Substitutions in a minibinder against peroxide stress protein YaaA

The starting design is a 93-residue minibinder that rests two helices and an acidic N-terminal loop against the peroxide stress protein YaaA from Micrococcales. All structures and binding effects described here are computed, and none has been tested by experiment.

Starting design: GEDEDEDEDEDEEDGVLTKQDYKELFDLIRKALKLAREGKTGSEEYRNTAKWIRDVLLYMLKSFIRQDDYNPEAVALVYALARAFGVDDSRLR

Target: MLVLLPPSETKRPGGVGVSIDKAAIIWAALDPARDVAVKALIQLCQDEEAAAKSLKLGKTNRKDIQANLEIMTSGTMPALQRYTGVLYDALGYDELSKDALQRAENQMFIQSSLFGLVPAMERIPYYRLSAGSLLPGVSLSRLWADAHKDVWPRLKGQILDMRSKAYVSLNPIPKDKDSFFLEVLDANSGRALNHFNKKAKGAFAKAFLETGLQSSSEIPMVAKRAGLEARVSGRIVELFVPAGF

Backbone model:
């Protein structure tokens, strides 16, 4: 079973991997779209005030403009290691077993606003761009929907979509795929708080990587290992967050 | 409560503080204050709510550092709230 994760705005700095100008990010089918997105971002970042407004940068994170300008030549690291935040802190990349890293390489993908889908262990540079950022002359949703026509057929088997709605809309899974959408709920069947939504997704993703998952029928077992409860209802996976989680 | 779903898709971004993060904190604090007024500070429900408040406050403090955001008034307020809810000083560094 394959798992799709959202990205995060915040990222771990640095990286010792080869820059993307020397070795392109997998898959070659995405190269033209990635070139369009990266060029538009670099062009935006030539105007510091326009970039700060479009990227919603404050006074202290204007350095992200320079990071975007250097994106082609900066060091890289695995995407699963690059992203930080509530989800990724709960996932705990630095604590993953060797088997978990192998599953991340083969079964986990992250939707980047700038690069489209990337395998979780594929190296990426530091960058700043969100799904809601406006790139002049580029519709990110159209760009990624068109580019992924040749990528989705490579993703075989059942897909568990754990992306936020913003990233689902950015790159929808085709209707002919065997996919499930994961929704996080309060233990009392209420809408989960956004913070604990992300924490639950990270905990579930960690449990998935450490135990493996062959089909949707095993989702409740993986959820229990994460300290959660899950119910599969049609194409929706309901992930329940208990009190005190 | 009324459904106020304005732009919530943008508020789902991980790693940055949003209007939704502040709303969640205030809702949790409101719940804790209600339980305290009902004499329920010894209840499991209060302890779980206070734990969630501490988790959100620690996340907010970490987010200020990650975003290199030095708004001292926001940091001081979140820090004071963290101390009020019993976050250990060693974790506030």
């Amino acid at each position: 079973m394959l798992v799709l994760l959202p990205p995060s705005e915040t990222k771990r700095p640095g990286g010792v991997g080869v820059s993307i100008d020397k070795a392109a990010i997998i898959w070659a089918a995405l190269d033209p779209a990635r070139d369009v997105a990266v060029k538009a971002l670099i062009q935006l970042c030539q105007d510091e005030e326009a970039a700060a407004k479009s990227l919603k940068l404050g006074k202290t994170n204007r350095k992200d403009i320079q990071a975007n300008l250097e994106i082609m030549t900066s060091g890289t690291m695995p995407a699963l290691q690059r992203y930080t935040g509530v989800l990724y802190d709960a996932l705990g990349y630095d604590e993953l077993s060797k088997d978990a890293l192998q599953r991340a390489e083969n079964q986990m993908f992250i939707q980047s606003s700038l690069f489209g889908l990337v395998p979780a262990m594929e190296r990426i540079p530091y960058y700043r761009l969100s799904a809601g950022s406006l790139l002049p002359g580029v519709s990110l949703s159209r760009l990624w929907a068109d580019a992924h026509k040749d990528v989705w057929p490579r993703l075989k088997g059942q897909i568990l979509d754990m992306r936020s709605k913003a990233y689902v809309s950015l790159n929808p899974i085709p209707k002919d795929k065997d996919s499930f959408f994961l929704e996080v709920l309060d233990a009392n069947s209420g809408r989960a708080l956004n913070h604990f939504n992300k924490k639950a997704k990270g905990a579930f993703a960690k449990a998935f990587l450490e135990t493996g998952l062959q089909s949707s029928s095993e989702i409740p077992m993986v959820a229990k290992r994460a300290g959660l409860e899950a119910r599969v209802s049609g194409r929706i996976v309901e992930l329940f967050v208990p009190a005190g989680f | 409560g009324e459904d106020e779903d304005e732009d919530e898709d943008e508020d789902e971004e991980d790693g940055v503080l949003t209007k939704q993060d502040y709303k969640e904190l205030f809702d949790l604090i409101r719940k804790a204050l209600k339980l305290a007024r009902e004499g329920k500070t010894g209840s499991e429900e209060y302890r779980n709510t206070a734990k969630w408040i501490r988790d959100v406050l620690l996340y907010m403090l970490k987010s200020f550092i990650r975003q290199d955001d030095y708004n001292p008034e926001a940091v001081a307020l979140v820090y004071a709230l963290a101390r009020a809810f019993g976050v250990d000083d060693s974790r506030l560094r």

The binder's first helix lies on target Leu193 and Asn194. Its second helix covers target His195 and Phe196, reaches the target's C-terminus, and forms salt bridges to target Lys199 and Asp89. Each round modifies the baseline, meaning the best design so far.

Round 1 changes binder Val56 to Ile, and the target is predicted to find this a far tighter partner. Both side chains sit against target His195 and Phe196 from the second helix, so the extra carbon probably fills that space better. The pose shifts, bringing binder Glu8 against target Ser164 and binder Tyr59 against target Gly85. Ile56 enters the baseline.

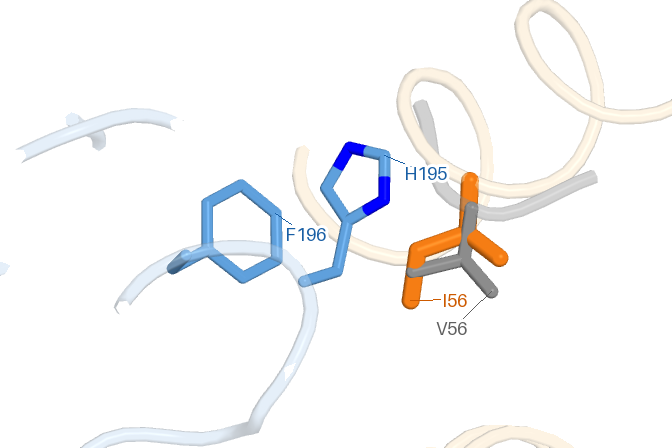
Val56 to Ile beside target His195 and Phe196, with the old side chain gray, the new one orange and target residues blue. Dashes in these pictures mark polar contacts in a single prediction; the text follows the consensus of the predictions, so the two can differ.

Round 2 changes binder Asp5 to Asn, giving a variant expected to associate far less readily than the baseline. This loop residue loses its charge and its faint contact with target Lys165, and binder Glu8 leaves target Ser164 as the pose shifts. Weaker electrostatic attraction may contribute.

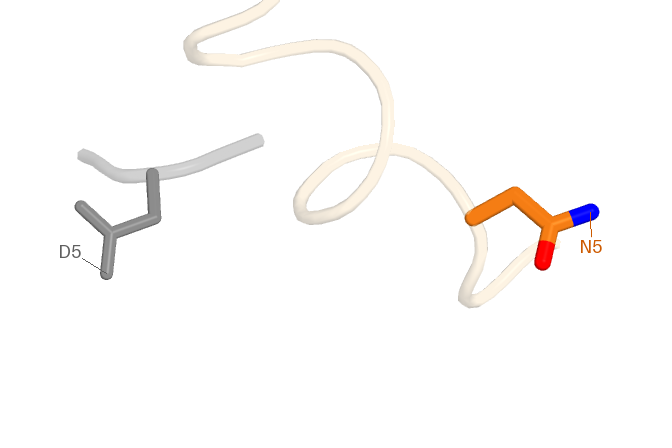
Asp5 to Asn, with the old binder laid onto the new pose.

Round 3 combines binder Asp5 to Asn with Asp68 to Glu, and predicted binding is far looser. The two loop aspartates only graze target Lys165 and Lys63, respectively, and the variant cannot be placed reliably. Since Asn5 is already harmful alone, the effect of Glu68 is unclear.

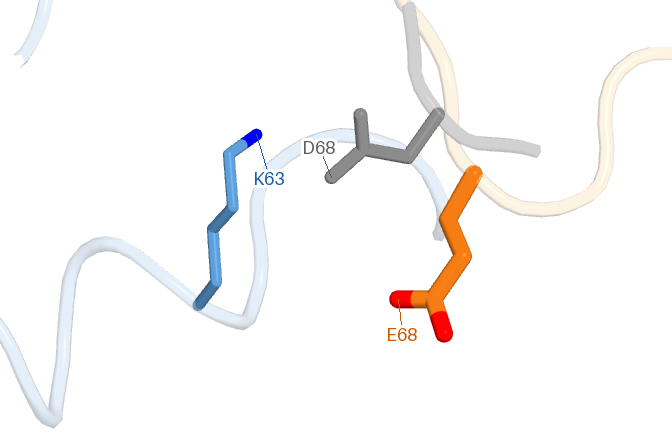
Asp68 to Glu, overlaid on the earlier pose near target Lys63.

In round 4, once binder Gln20 to Lys and Asn48 to Ala are made, the modeled interaction is severely undermined. In the baseline, Gln20 on the first helix brushes target Arg191, and Asn48 on the second rests on target Ala243. The variant has no dependable pose, and the two effects cannot be separated.

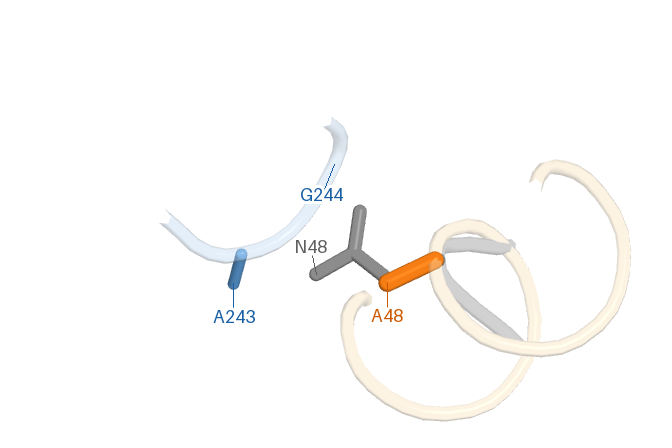
Asn48 to Ala, overlaid on the earlier pose near target Ala243 and Gly244.

In round 5, with binder Asp11 to Glu and Lys51 to Arg, predicted recognition is far poorer. Loop residue Asp11 lies near target Glu9, and Lys51 on the second helix near target Lys199. Both substitutions keep these like-charge pairings while adding bulk, which may be unfavorable, though the new pose is too uncertain to tell.

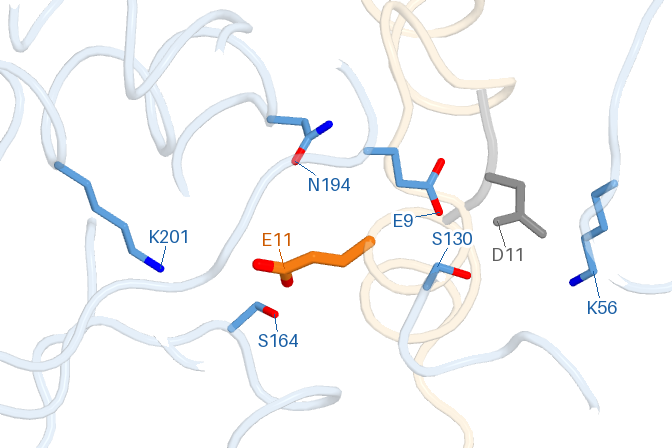
Asp11 to Glu, overlaid on the earlier pose with target residues including Glu9 and Lys56.

If binder Asp21 to Gly and Asp68 to Asn are introduced, as in round 6, the target is expected to find a far looser partner. Glycine removes a side chain that hydrogen-bonds to target Asn194 and may destabilize the first helix, while Asn68 removes a charge near target Lys63. No trustworthy pose emerges to distinguish these explanations.

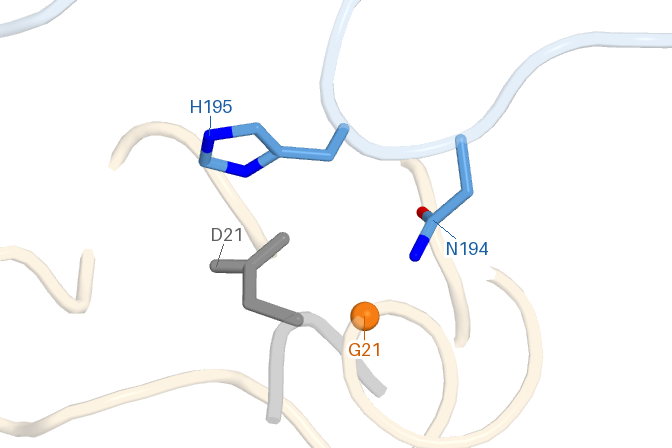
Asp21 to Gly beside target Asn194 and His195.

Round 7 makes binder Glu24 to Gly and Leu28 to Val, and the variant is predicted to associate less readily. Both original first-helix residues touch target Leu193, and Glu24 also bonds to target Arg191 and the backbone of target Asn194. Their smaller replacements lie by target Ser189 and Asn188 in a different pose, suggesting that the helix has lost an anchor.

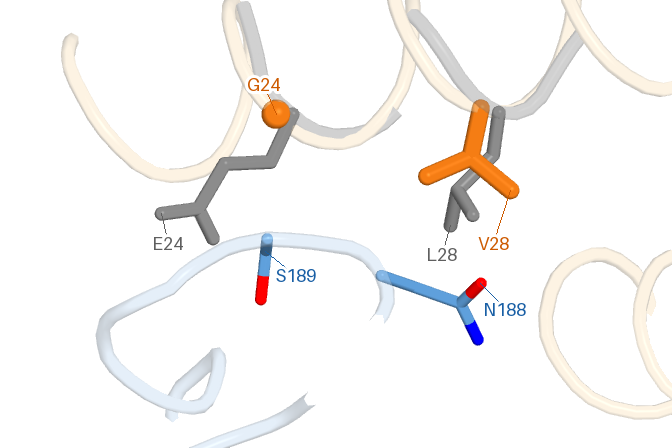
Glu24 to Gly and Leu28 to Val near target Asn188 and Ser189, with the old binder laid onto the new pose.

Round 8 changes binder Gln67 to Lys, and the modeled binder holds the target more loosely. Either loop residue only skims target Thr60. The pose shifts and binder Glu8 parts from target Ser164, but the local contacts do not explain the decline.

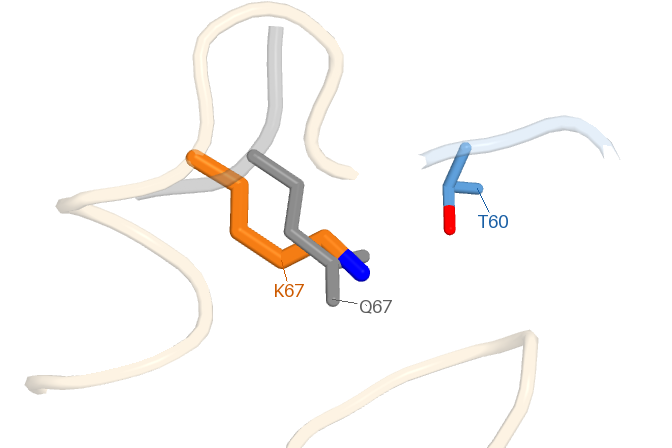
Gln67 to Lys beside target Thr60.

In round 9, once binder Ile56 to Ser is made, the predicted interaction is greatly weakened. No reliable pose remains. A small polar side chain presumably cannot cover the rings of target His195 and Phe196, which fits the advantage of isoleucine over valine.

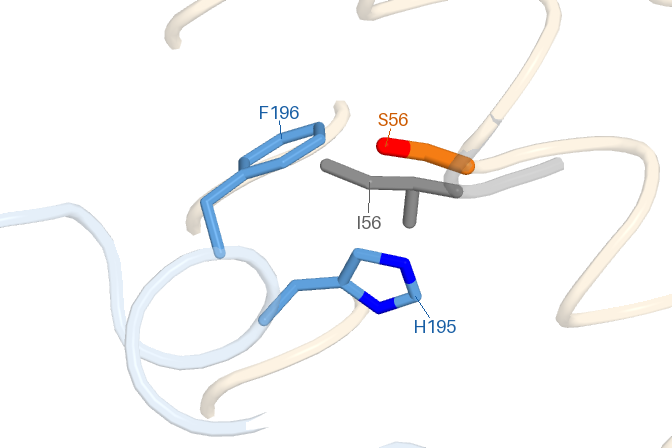
Ile56 to Ser, overlaid on the earlier pose at target His195 and Phe196.

In round 10, with binder Trp52 to Ile, computed recognition is far poorer than in the baseline. The tryptophan, on the second helix, spans target Leu193 and Phe196. Isoleucine is also hydrophobic but yields no convincing pose, suggesting that the broad ring matters.

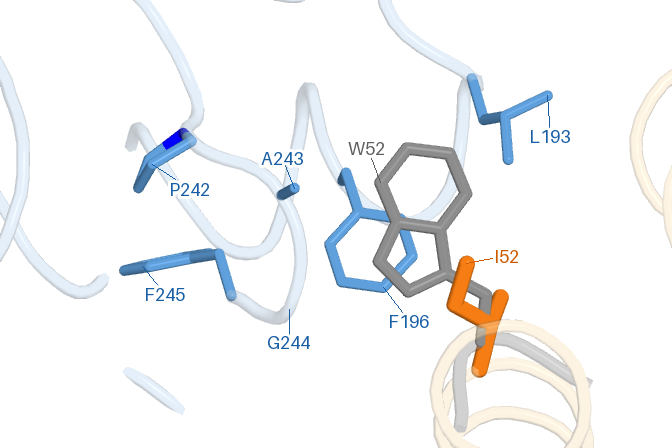
Trp52 to Ile among target Leu193, Phe196 and Pro242 through Phe245.

Round 11 changes binder Trp52 to Phe, and the target is predicted to find this a far looser partner. The complex again cannot be modeled with confidence. A smaller aromatic ring apparently does not replace the indole against target Leu193 and Phe196.

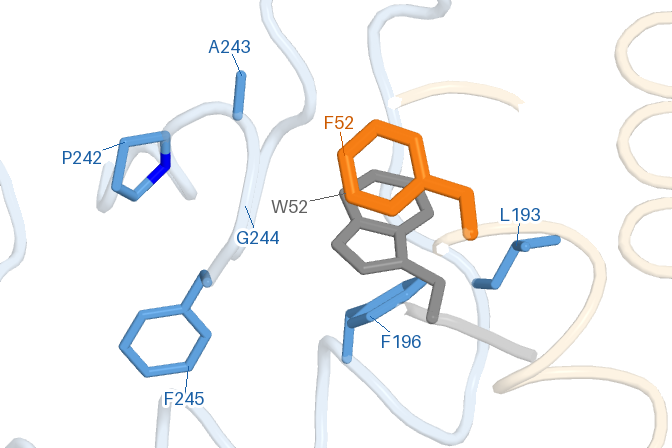
Trp52 to Phe among target Leu193, Phe196 and Pro242 through Phe245.

Round 12 pairs binder Asp7 to Leu with Trp52 to Phe, and the variant is expected to associate far less readily. Leucine cannot keep the loop aspartate's salt bridge to target Arg191, and the pose is unresolved. Phe52 alone could account for the result.

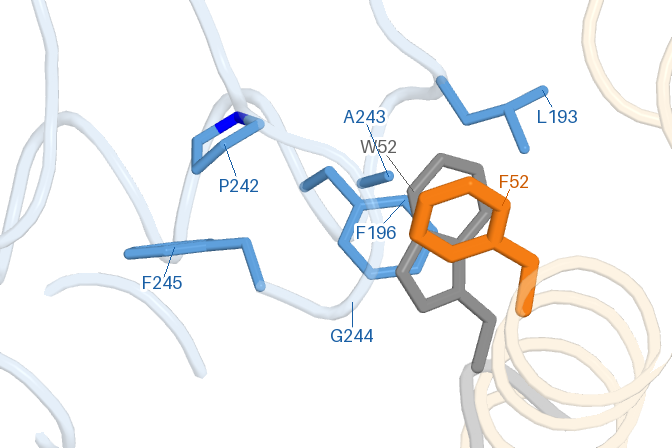
Trp52 to Phe in the double variant, with target Leu193, Phe196 and Pro242 through Phe245.

Round 13 changes binder Glu8 to Ile, and predicted binding is far looser. This loop position loses target Ser164. The loop finds other contacts as the pose shifts, but binder Leu28 and Trp52 both leave target Leu193, so the disturbance seems to spread to the helices.

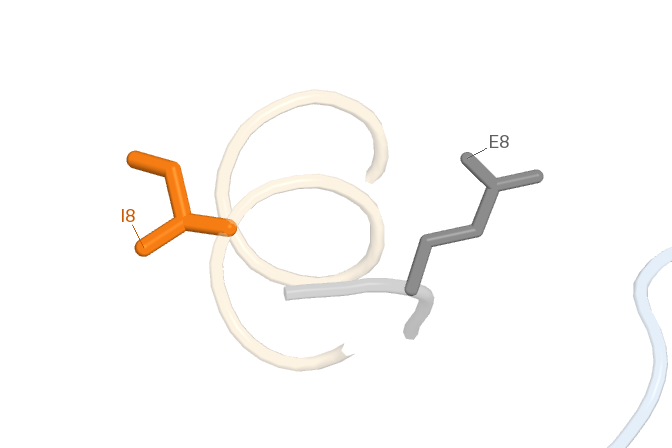
Glu8 to Ile, with the old binder laid onto the new pose.

In round 14, once binder Leu28 to Trp is made, the modeled interaction is undermined. Leucine nestles against target Leu193, whereas tryptophan only brushes it and target Arg191. Binder Glu24 also loses target Leu193, suggesting that the bulky ring displaces the first helix.

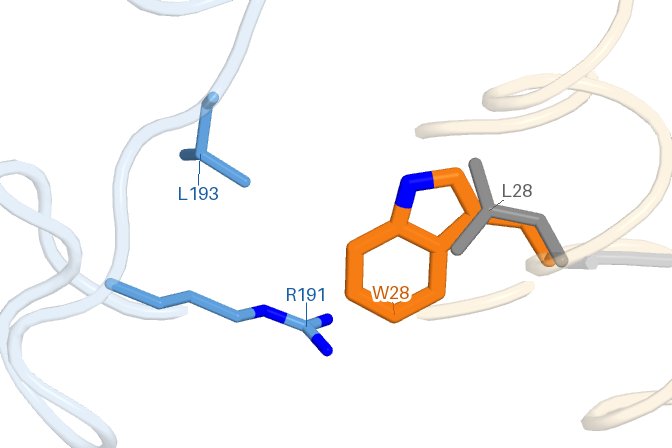
Leu28 to Trp beside target Arg191 and Leu193.

In round 15, with binder Glu8 to Ser, predicted recognition is poorer. Like isoleucine, serine gives up target Ser164 without finding a lasting partner. Glutamate's reach or charge may be what suits this position.

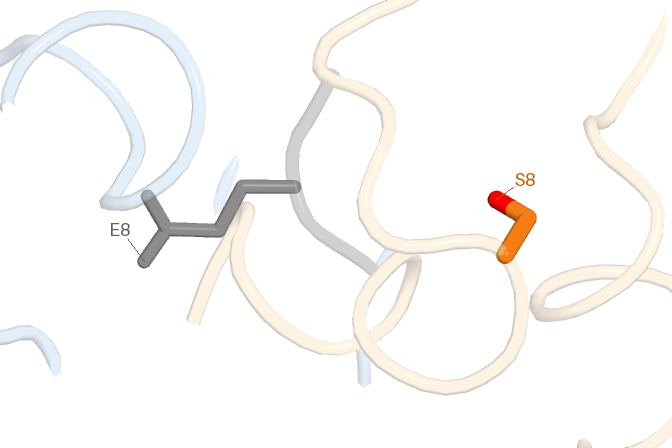
Glu8 to Ser, with the old binder laid onto the new pose.

If binder Asp7 to Leu and Leu28 to Ala are introduced, as in round 16, the target is expected to find an essentially unchanged partner. Position 7 trades its salt bridge with target Arg191 for glancing contact with target Lys165 and Ala166, while position 28 loses target Leu193. The binder takes a different pose, which may offset these losses. Neither substitution is kept.

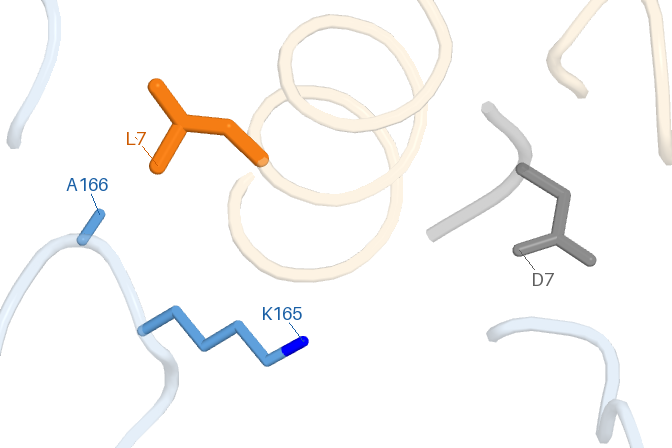
Asp7 to Leu near target Lys165 and Ala166, with the old binder laid onto the new pose.

Round 17 changes binder Lys51 to His, and the variant is predicted to associate more readily. Histidine keeps the hydrogen bond to the backbone of target Phe245 and adds one to that of target Gly244. Being mostly neutral, it probably also eases repulsion from target Lys199, which arginine would not. Binder Asp55 gains a hydrogen bond to target His195, while binder Glu8 leaves target Ser164, so that contact appears dispensable. His51 joins the baseline.

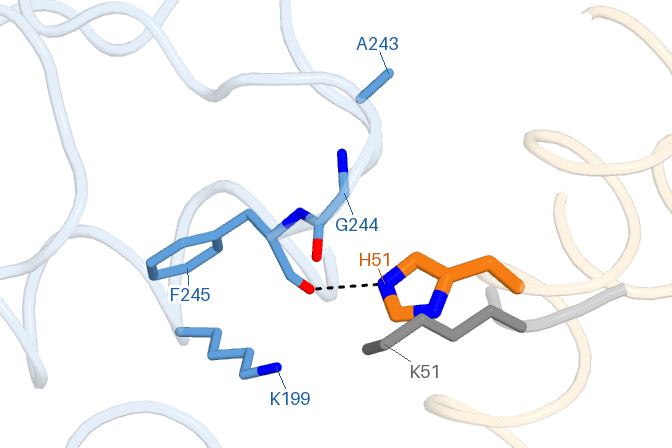
Lys51 to His beside target Lys199, Ala243, Gly244 and Phe245.

Round 18 makes binder Gln20 to Lys and Gln67 to Asn, and the modeled binder holds the target more tightly. Neither glutamine has a stable contact in the current baseline. Lys20 now lies against target Asn194, while Asn67 stays free. As the pose shifts, binder Glu13 gains contacts with target Ser130, Ala131 and Tyr167. Both substitutions are kept, though neither can be credited alone.

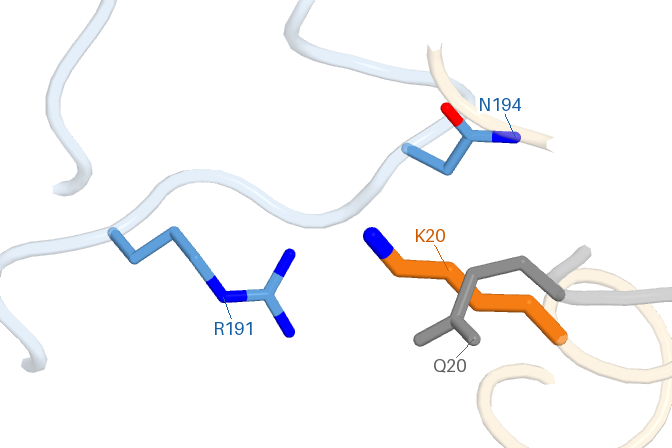
Gln20 to Lys beside target Arg191 and Asn194.

The best design carries Gln20 to Lys, Lys51 to His, Val56 to Ile and Gln67 to Asn. It is predicted to bind far better than the start, and its interface is modeled with confidence.

Final design: GEDEDEDEDEDEEDGVLTKKDYKELFDLIRKALKLAREGKTGSEEYRNTAHWIRDILLYMLKSFIRNDDYNPEAVALVYALARAFGVDDSRLR

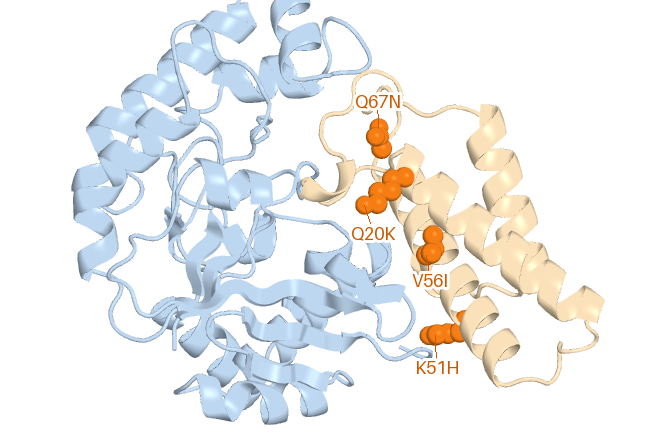
The final complex, with the target pale blue, the binder pale orange and the substituted side chains as orange spheres.

The predictions favor a hydrophobic center on the binder's second helix, with Trp52 and Ile56 covering target Leu193, His195 and Phe196. Beside it, they prefer histidine to lysine at binder position 51, near target Lys199. In the final model, binder Asp55 pairs with that lysine, and binder Lys62 and Arg66 with target Asp89, although these positions are not varied. On the binder's first helix, the favored arrangement has Lys20, Asp21, Glu24 and Leu28 along target Leu193 and Asn194. The binder's loop does best with acidic Asp5 and Glu8 retained, even though its final contacts come mainly from Glu12, Glu13 and Asp14. The predictions argue against smaller side chains at binder positions 52 and 56, tryptophan at 28 and lysine at 67 and, less conclusively, against glycine in the first helix.